Student: The site on segregation and condensation protein B from Eubacteriaceae poses a mixed problem: greasy and aromatic side chains sit among charged ones, so a binder must cover the grease without stranding a charge. Here are the two chains.
Target: MNEKDKKSIIESILFAMGEPVSLGELSQALEEDSTSVKKTIQELMDEYKDAGRGVRIKQMNNRYQMCTDPQNYEFIHKLLYEKNKASLSQASLETLAIIAYKQPVTRVEIEALRGVKSSSSIQTLLDRNLIKEGGRLDAPGKPMLFETTVEFLKYSNITNIKELPSYDEFVNGIQEKIVEK
Starting binder, a minibinder of 92 residues: DDDDELIEALREIIKRILRIIRRARRGGRKLTKEENKRLFQLFLFFFALLSQLSDKDEKKEAREKYNDYFSSDDDDDDSELFRFFRRRFIFR

A model of the two together, with the target as the first chain:
Amino acid sequence: MNEKDKKSIIESILFAMGEPVSLGELSQALEEDSTSVKKTIQELMDEYKDAGRGVRIKQMNNRYQMCTDPQNYEFIHKLLYEKNKASLSQASLETLAIIAYKQPVTRVEIEALRGVKSSSSIQTLLDRNLIKEGGRLDAPGKPMLFETTVEFLKYSNITNIKELPSYDEFVNGIQEKIVEK
Amino acid sequence: DDDDELIEALREIIKRILRIIRRARRGGRKLTKEENKRLFQLFLFFFALLSQLSDKDEKKEAREKYNDYFSSDDDDDDSELFRFFRRRFIFR
Repeated sequence: MNEKDKKSIIESILFAMGEPVSLGELSQALEEDSTSVKKTIQELMDEYKDAGRGVRIKQMNNRYQMCTDPQNYEFIHKLLYEKNKASLSQASLETLAIIAYKQPVTRVEIEALRGVKSSSSIQTLLDRNLIKEGGRLDAPGKPMLFETTVEFLKYSNITNIKELPSYDEFVNGIQEKIVEK
Repeated sequence: DDDDELIEALREIIKRILRIIRRARRGGRKLTKEENKRLFQLFLFFFALLSQLSDKDEKKEAREKYNDYFSSDDDDDDSELFRFFRRRFIFR
């Protein structure tokens, strides 16, 4: 299979999936080793960037996703803004923070940490595609687990969940400042 | 007590948030992309730490202090910058 055919197949998969696709999934689909597939994807990414197209291929760890050129965000945002007018409420931000730092988590765990019912906040975050259902806890009732999405990474303007402030490192750093004083 | 450390961390986060907002306001400028990114991360971090408080009264007090900082008419321009920051990250 030549490189042009591999690039065509990768483009089609990334376009059709709409979600991040792992290097392993692409390698299986192409029946090629991951080193070869990664090289082909990198070339394809460079071609999109060099051509100045309105579409890009974004890499997040070993996952790849078709996305829009960030420079066009203002135009896309204008079109979508009137349909999705509200910023996230404080309740939704609080719920999102718990999921982002504690994922995978159940609704009961979220409610315990917040001290209030959270079904409305969870539904808002699901509707905005900032969180998703990520399986079920192996416990009585098999409650649903929630986790953040790639859209959350875009919303927060980070490429990796680890770019969020480290809970332990921040708390330890504050203790060191107090002691040094 | 672990809650004492968390409360100090929450205070420090609020100070960092306000420092970023007030620096931009003093300069008569809008927040940069990096400042917006950092503010959003600090807000998430604040609520993550808030969720870790074990004492319900302390959790309520910390939440009230957050509301006072960002809902007070005393700092209307700071509130507008905060709302502008949140709207900046609305994306479908």
How do we tell whether a mutation helps?

Tutor: Only by computation. The poses are predicted, and each change in binding reflects how a structure prediction model rates that mutant's interface; nothing is measured, and whether any design really binds is unknown. In the starting pose, the binder's helix 2 lays F40, L44, F45 and F47 on the target's greasy patches, helix 1 runs along the target's F170, and helix 3 adds polar contacts.

Student: The first mutant carries F40Y and F89N. F40, on helix 2, packs against the target's F152, Y155 and S156, while F89, in the C-terminal loop, just grazes Y155. What happens?

Tutor: Predicted affinity falls, so the starting design stays the best design so far. The model settles on no trustworthy pose, so there are no new contacts to read. Perhaps the hydroxyl of Y40 suits this mostly greasy contact poorly, but F89N may share the blame.

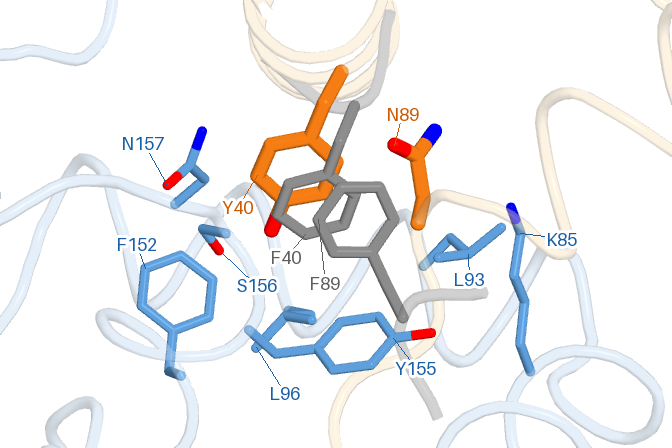
F40Y and F89N near the target's L93, L96, F152 and Y155, with old side chains gray, new ones orange and the target's residues blue. Throughout, dashed lines are the polar contacts of just the one model drawn; a bond that most other predictions lack is treated as absent in the text.

Student: Next come I13W and Q41Y. I13, on helix 1, packs on the target's F170, and Q41, on helix 2, on its P165. Do larger rings help?

Tutor: This mutant is expected to be a weaker binder than the best design so far, which is unchanged. Again the pose can't be trusted. Both new side chains are much bulkier, which may be more than the interface accommodates; the pair can't be separated.

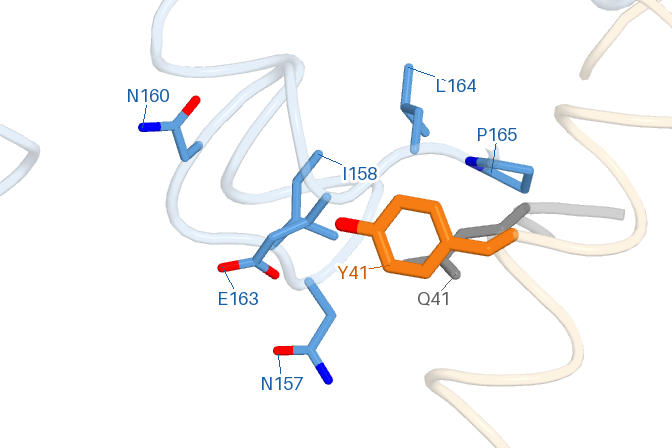
Q41Y, laid onto the earlier pose, near the target's N157, I158, L164 and P165.

Student: What about E8L with F45N? On helix 1, E8 barely reaches the target's I174. On helix 2, F45 packs on Y101, P165, S166, Y167 and F170.

Tutor: The pair is predicted to impair binding, and neither mutation is kept. No reliable contacts come out of the model. A likely reason is that N45, small and polar, can't replace a greasy ring among so many aromatic neighbors.

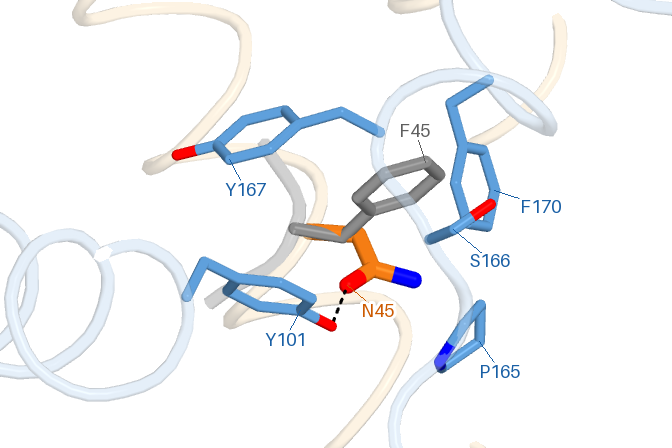
F45N near the target's Y101, P165, S166, Y167 and F170.

Student: Now E12Q, F40K and I90Q. E12, on helix 1, packs on the target's F170 and I174; F40 has the contacts we saw; I90, in the C-terminal loop, brushes A86, S87 and Y155.

Tutor: Computed binding goes down, and the best design so far stands. The predicted pose is too uncertain to interpret. K40 would put a positive charge against F152 and Y155, a plausible cost, though three mutations arrive together.

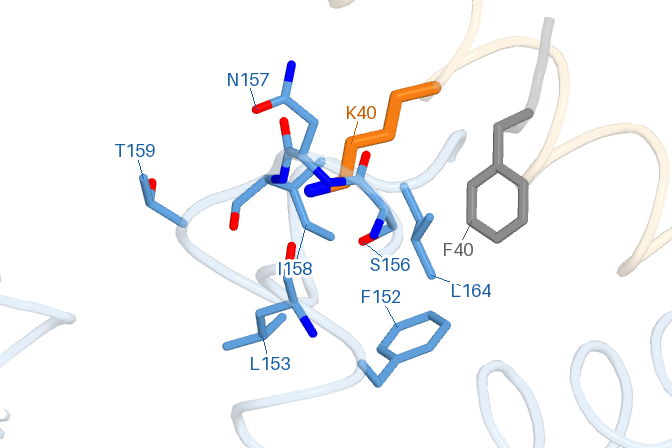
F40K, laid onto the earlier pose, near the target's F152, S156, N157 and L164.

Student: The next mutant combines F40M, K59A and R63Q. On helix 3, the side chain of K59 hydrogen-bonds to the backbone of the target's L113, and R63 forms a salt bridge with E94. M40 at least stays greasy.

Tutor: Even so, it is expected to be a weaker binder, and nothing carries forward. The model offers no dependable pose. The polar losses may matter: A59 can't make that side-chain hydrogen bond, and Q63 has no charge to pair with E94. How much M40 contributes is unclear.

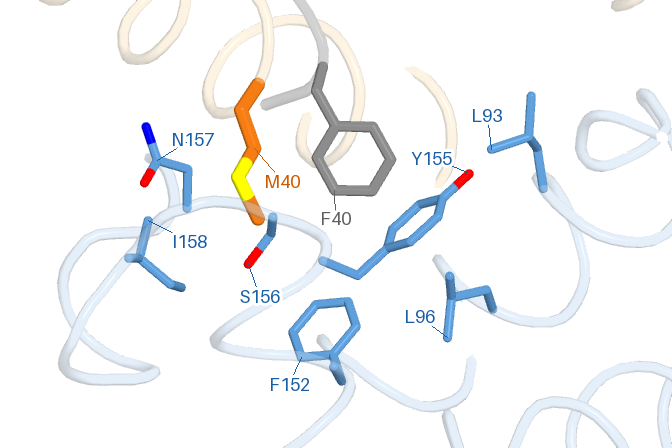
F40M, laid onto the earlier pose, near the target's L93, L96, F152 and Y155.

Student: Then E12I, F47K and R88Y. F47, on helix 2, packs on the target's Q90, L93 and E94; E12 still packs on F170 and I174; R88, in the C-terminal loop, has no steady contact. Could K47 pair with E94?

Tutor: On paper, yes, but predicted affinity falls and the best design so far is unchanged. No such pairing can be confirmed, because the pose is unreliable. K47 gives up a greasy ring next to L93, which may cost more than a charge could return.

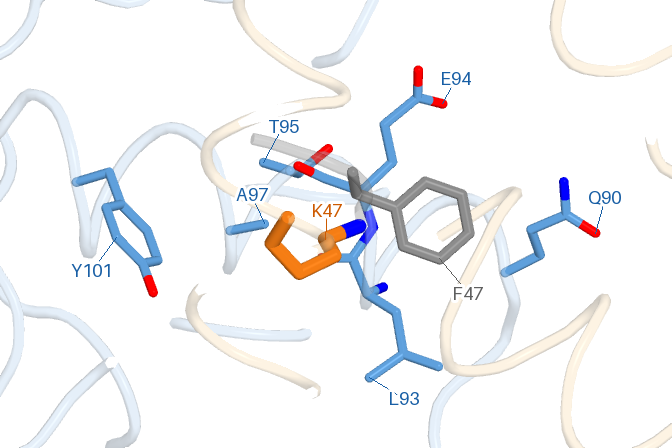
F47K, laid onto the earlier pose, near the target's Q90, L93, E94 and Y101.

Student: F47K returns with different partners, Y66T and R86Q. Y66, on helix 3, packs on the target's Q90, and the side chain of R86, in the C-terminal loop, hydrogen-bonds to the backbone of L88.

Tutor: The change of partners doesn't rescue it: the mutant is predicted to impair binding and is set aside. Once more the model commits to no pose. The same loss of grease at position 47 fits both results, but T66 also gives up a ring, so the cause isn't isolated.

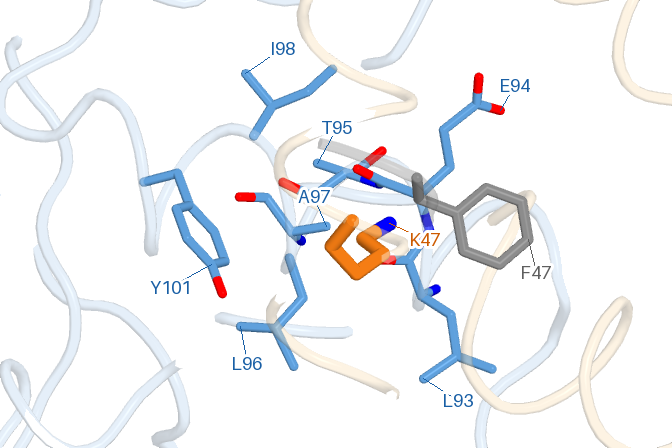
F47K, laid onto the earlier pose, near the target's L93, E94, A97 and Y101.

Student: Consider K37Q and F82G. K37, on helix 2, makes a salt bridge with the target's E163, and F82, in a loop, touches nothing steadily.

Tutor: Predicted affinity rises by a large margin, and this mutant becomes the best design so far. Q37 now packs on the target's N157 and hydrogen-bonds to it, while G82 still touches nothing. The pose shifts, and E5 gains a hydrogen bond to Y167. A neutral amide plausibly suits N157, but the share due to each mutation is unknown.

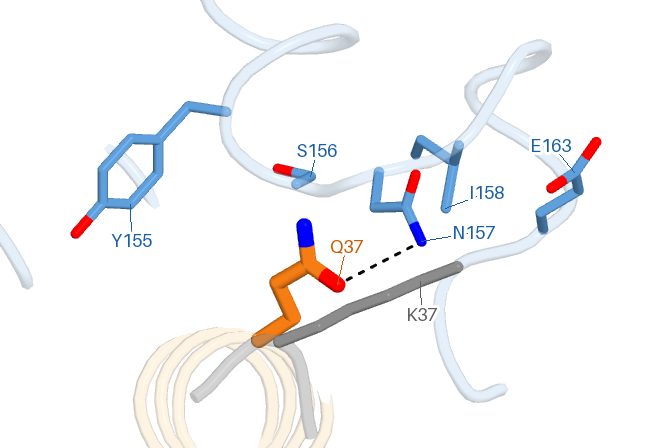
K37Q near the target's Y155, S156, N157 and E163.

Student: Starting from that design, A48G and L50A both trim helix 2. A48 packs on the target's Y101, and L50 barely meets E94.

Tutor: Computed binding goes down sharply, so the best design so far is kept. G48 only skims A97 and Y101, and A50 touches nothing steadily. The pose also moves R16 away from the like-charged K177, which doesn't make up for the loss. Less greasy surface is the likeliest reason.

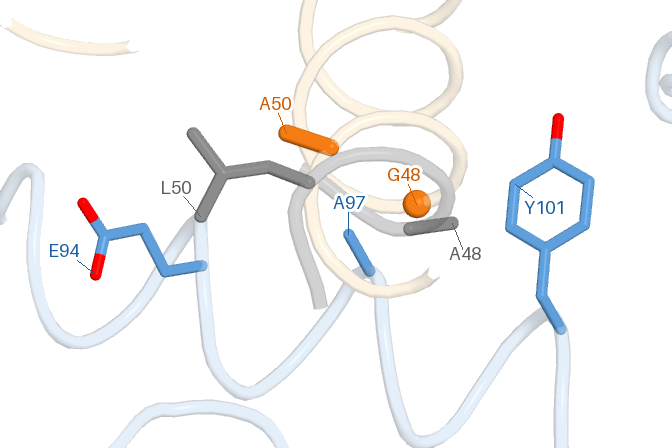
A48G and L50A near the target's E94, A97 and Y101.

Student: R16Q and F47A next. R16, on helix 1, packs on the target's F170 but lies close to K177, another positive charge. F47 still covers Q90, L93 and E94.

Tutor: This one is expected to be a much weaker binder, and neither mutation is carried forward. Q16 hardly meets F170, and A47 keeps only E94, in a shifted pose. Alanine is probably too small to cover what the phenylalanine covered, though R16Q may add to the damage.

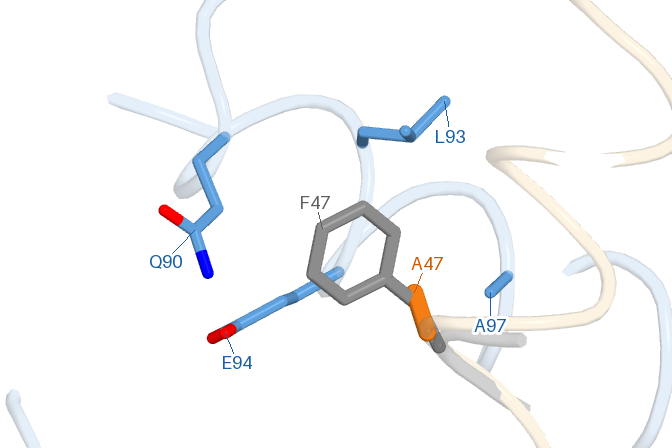
F47A near the target's Q90, L93, E94 and A97.

Student: Suppose R16 becomes aromatic instead: R16Y, together with K59L. K59 still holds the backbone of the target's L113.

Tutor: The mutant is predicted to impair binding, so the best design so far remains. Y16 packs on Q175, E176 and V179, and R63 gains packing on R114, but L59 barely touches L113 and R114. As the pose shifts, E12 loses I174 and F47 loses Q90. L59 can't form the hydrogen bond K59 made, which may be part of the cost.

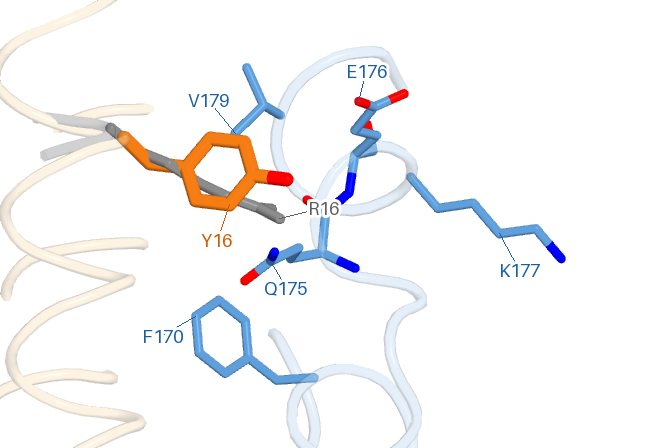
R16Y near the target's F170, Q175, E176 and V179.

Student: Three neighbors on helix 2 change now: F40L, Q41H and L44V. In the current pose F40 packs on the target's L93, L96, F152, Y155 and S156; Q41's side chain hydrogen-bonds to the backbone of S156; L44 packs on L96, A97 and F152.

Tutor: Predicted affinity falls steeply, and all three are dropped. The model finds no pose worth reading. L40 and V44 are both greasy but smaller, so poorer coverage is a fair guess, with Q41H a possible contributor.

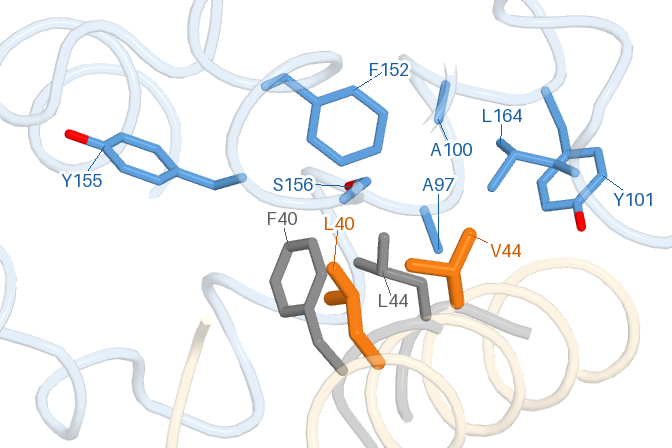
F40L and L44V near the target's A97, Y101, F152 and Y155.

Student: How does E12R, F45I and F85Y fare? E12 packs on the target's F170 and I174 and pairs with K177. F45 has its aromatic neighbors, and F85, in a loop, contacts nothing steadily.

Tutor: Computed binding is essentially unchanged, so the best design so far keeps its place. I45 still packs on P165, Y167 and F170 but loses Y101 and S166. R12's side chain hydrogen-bonds to the backbone of F170. Around Y167, Q52 gains contacts while E5 and L6 lose theirs; Y85 touches nothing. I45 stays greasy, which may be why it is tolerated here.

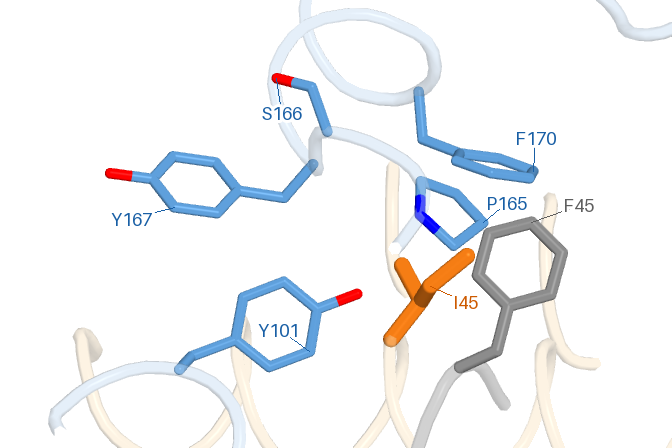
F45I near the target's Y101, P165, S166, Y167 and F170.

Student: S79R and F85K lie off the interface, on helix 4 and in the loop after it. Neither old residue has a steady target contact. Can they matter?

Tutor: Together they are predicted to improve binding, and this mutant becomes the best design so far. Yet R79 and K85 make no steady contacts either. The pose shifts, but the contacts don't explain the gain.

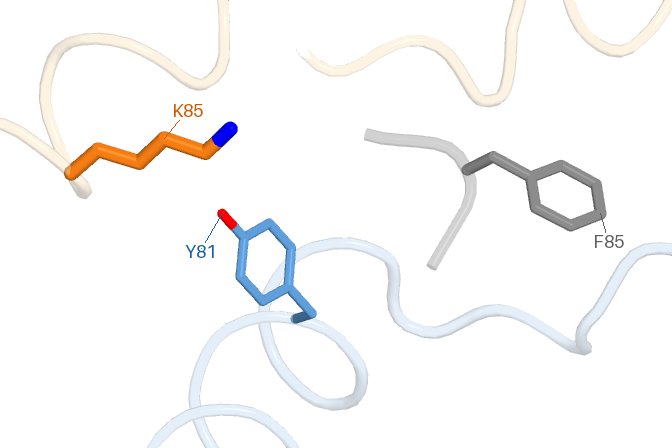
F85K near the target's Y81, with the old binder laid onto the new pose.

Student: The next mutant has A48R and K85V. A48 still packs on the target's Y101, and K85 touches nothing steadily.

Tutor: It is expected to be a far weaker binder, and the best design so far stays. No credible pose emerges. R48 is long and charged where a small greasy residue sat, a likely problem, although K85V also undoes a mutation that came in with the last gain.

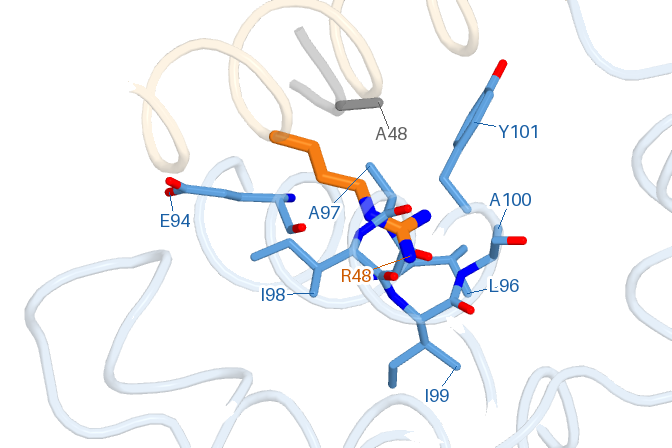
A48R, laid onto the earlier pose, near the target's E94, A97, I98 and Y101.

Student: E8K, R16E and R86S reshuffle charge. Only R16 has a steady contact at present, packing on the target's F170.

Tutor: Predicted affinity holds about level, so nothing is adopted. E16 comes just within reach of K177, S86 just reaches F15, and K8 touches nothing. The attraction of opposite charges at K177 may offset the packing lost on F170.

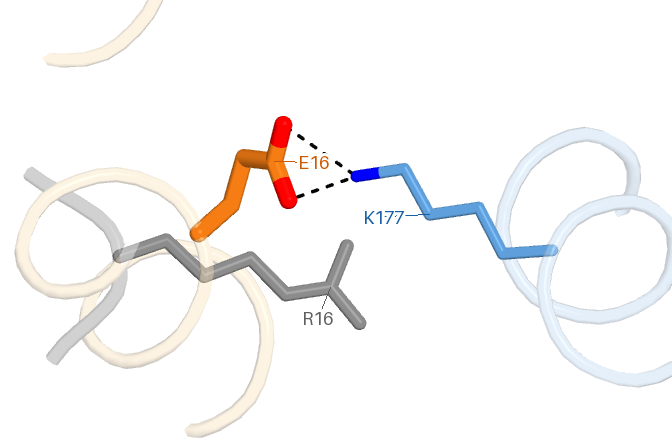
R16E near the target's K177, with the old binder laid onto the new pose.

Student: And D2R, Y66F and R92S? D2, at the start of helix 1, has no steady contact; Y66 packs on the target's Q90; R92, at the C-terminus, packs on Y73.

Tutor: Computed binding goes up, and this mutant becomes the best design so far. R2 now packs on Y167, F66 keeps Q90, and S92 packs on C67. The pose shifts, A9 also reaches Y167, and R63's backbone hydrogen-bonds to Q90. R2's longer side chain may help by reaching Y167, but the three mutations aren't separated.

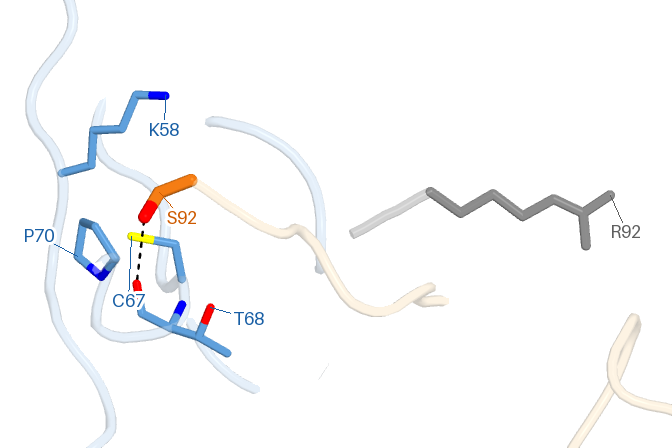
R92S near the target's K58, C67, T68 and P70, with the old binder laid onto the new pose.

Student: Now L44Y, A48I and R63E. L44 packs on the target's L96, A97 and F152, and A48 on Y101. R63 pairs with E94, and its side chain also hydrogen-bonds to the backbone of R114.

Tutor: The trio is predicted to impair binding severely, and the best design so far holds. The pose is different: Y44 packs on A97, Y101 and Y167 and hydrogen-bonds to the backbone of P165 and Y167, I48 packs on L93 and F152, and E63 touches nothing steadily. E63 would repel E94 instead of pairing with it, which may contribute.

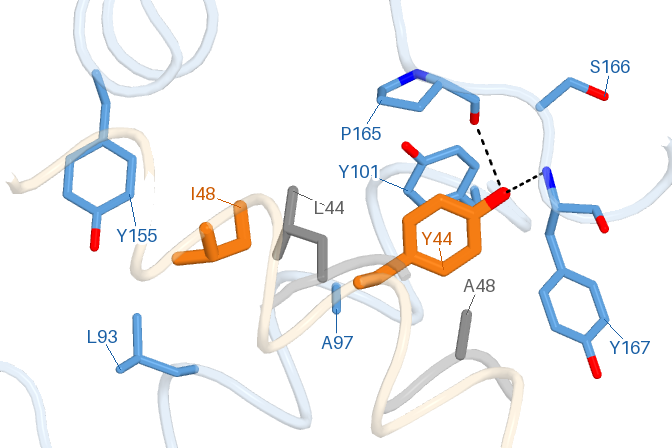
L44Y and A48I near the target's L93, A97, Y101, P165 and Y167.

Student: So which design ends up on top?

Tutor: The one that adds D2R, Y66F and R92S to the earlier K37Q, F82G, S79R and F85K. It is predicted to bind far better than the start.
Final binder: DRDDELIEALREIIKRILRIIRRARRGGRKLTKEENQRLFQLFLFFFALLSQLSDKDEKKEAREKFNDYFSSDDDDDDRELGRFKRRRFIFS

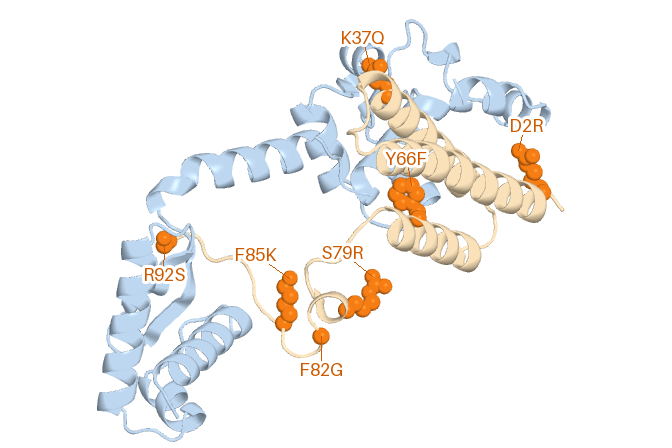
The whole final complex, with the target pale blue, the binder pale orange and the side chains that differ from the start shown as orange spheres.

Student: What does this target want from a binder?

Tutor: The predictions favor a greasy helix 2. Position 40 does best as phenylalanine: tyrosine, lysine, methionine and leucine all come with losses. Position 47 also favors phenylalanine over lysine or alanine. Position 45 needs grease; isoleucine holds level in one mutant, while asparagine comes with a loss. Leucine suits position 44, and small alanine suits position 48, where glycine, arginine and isoleucine all accompany large losses.

Polar contacts frame that core. Q37 suits the target's N157, Q41 outdoes tyrosine and histidine, K59 holds the backbone of L113, and R63 answers E94. On helix 1, positions 12 and 16 face F170 near K177, and their results are mixed, so no firm rule follows.

What to avoid is charge or lost bulk in the greasy core, and a negative charge facing E94. Since every mutant combines mutations, these remain leanings, not proofs.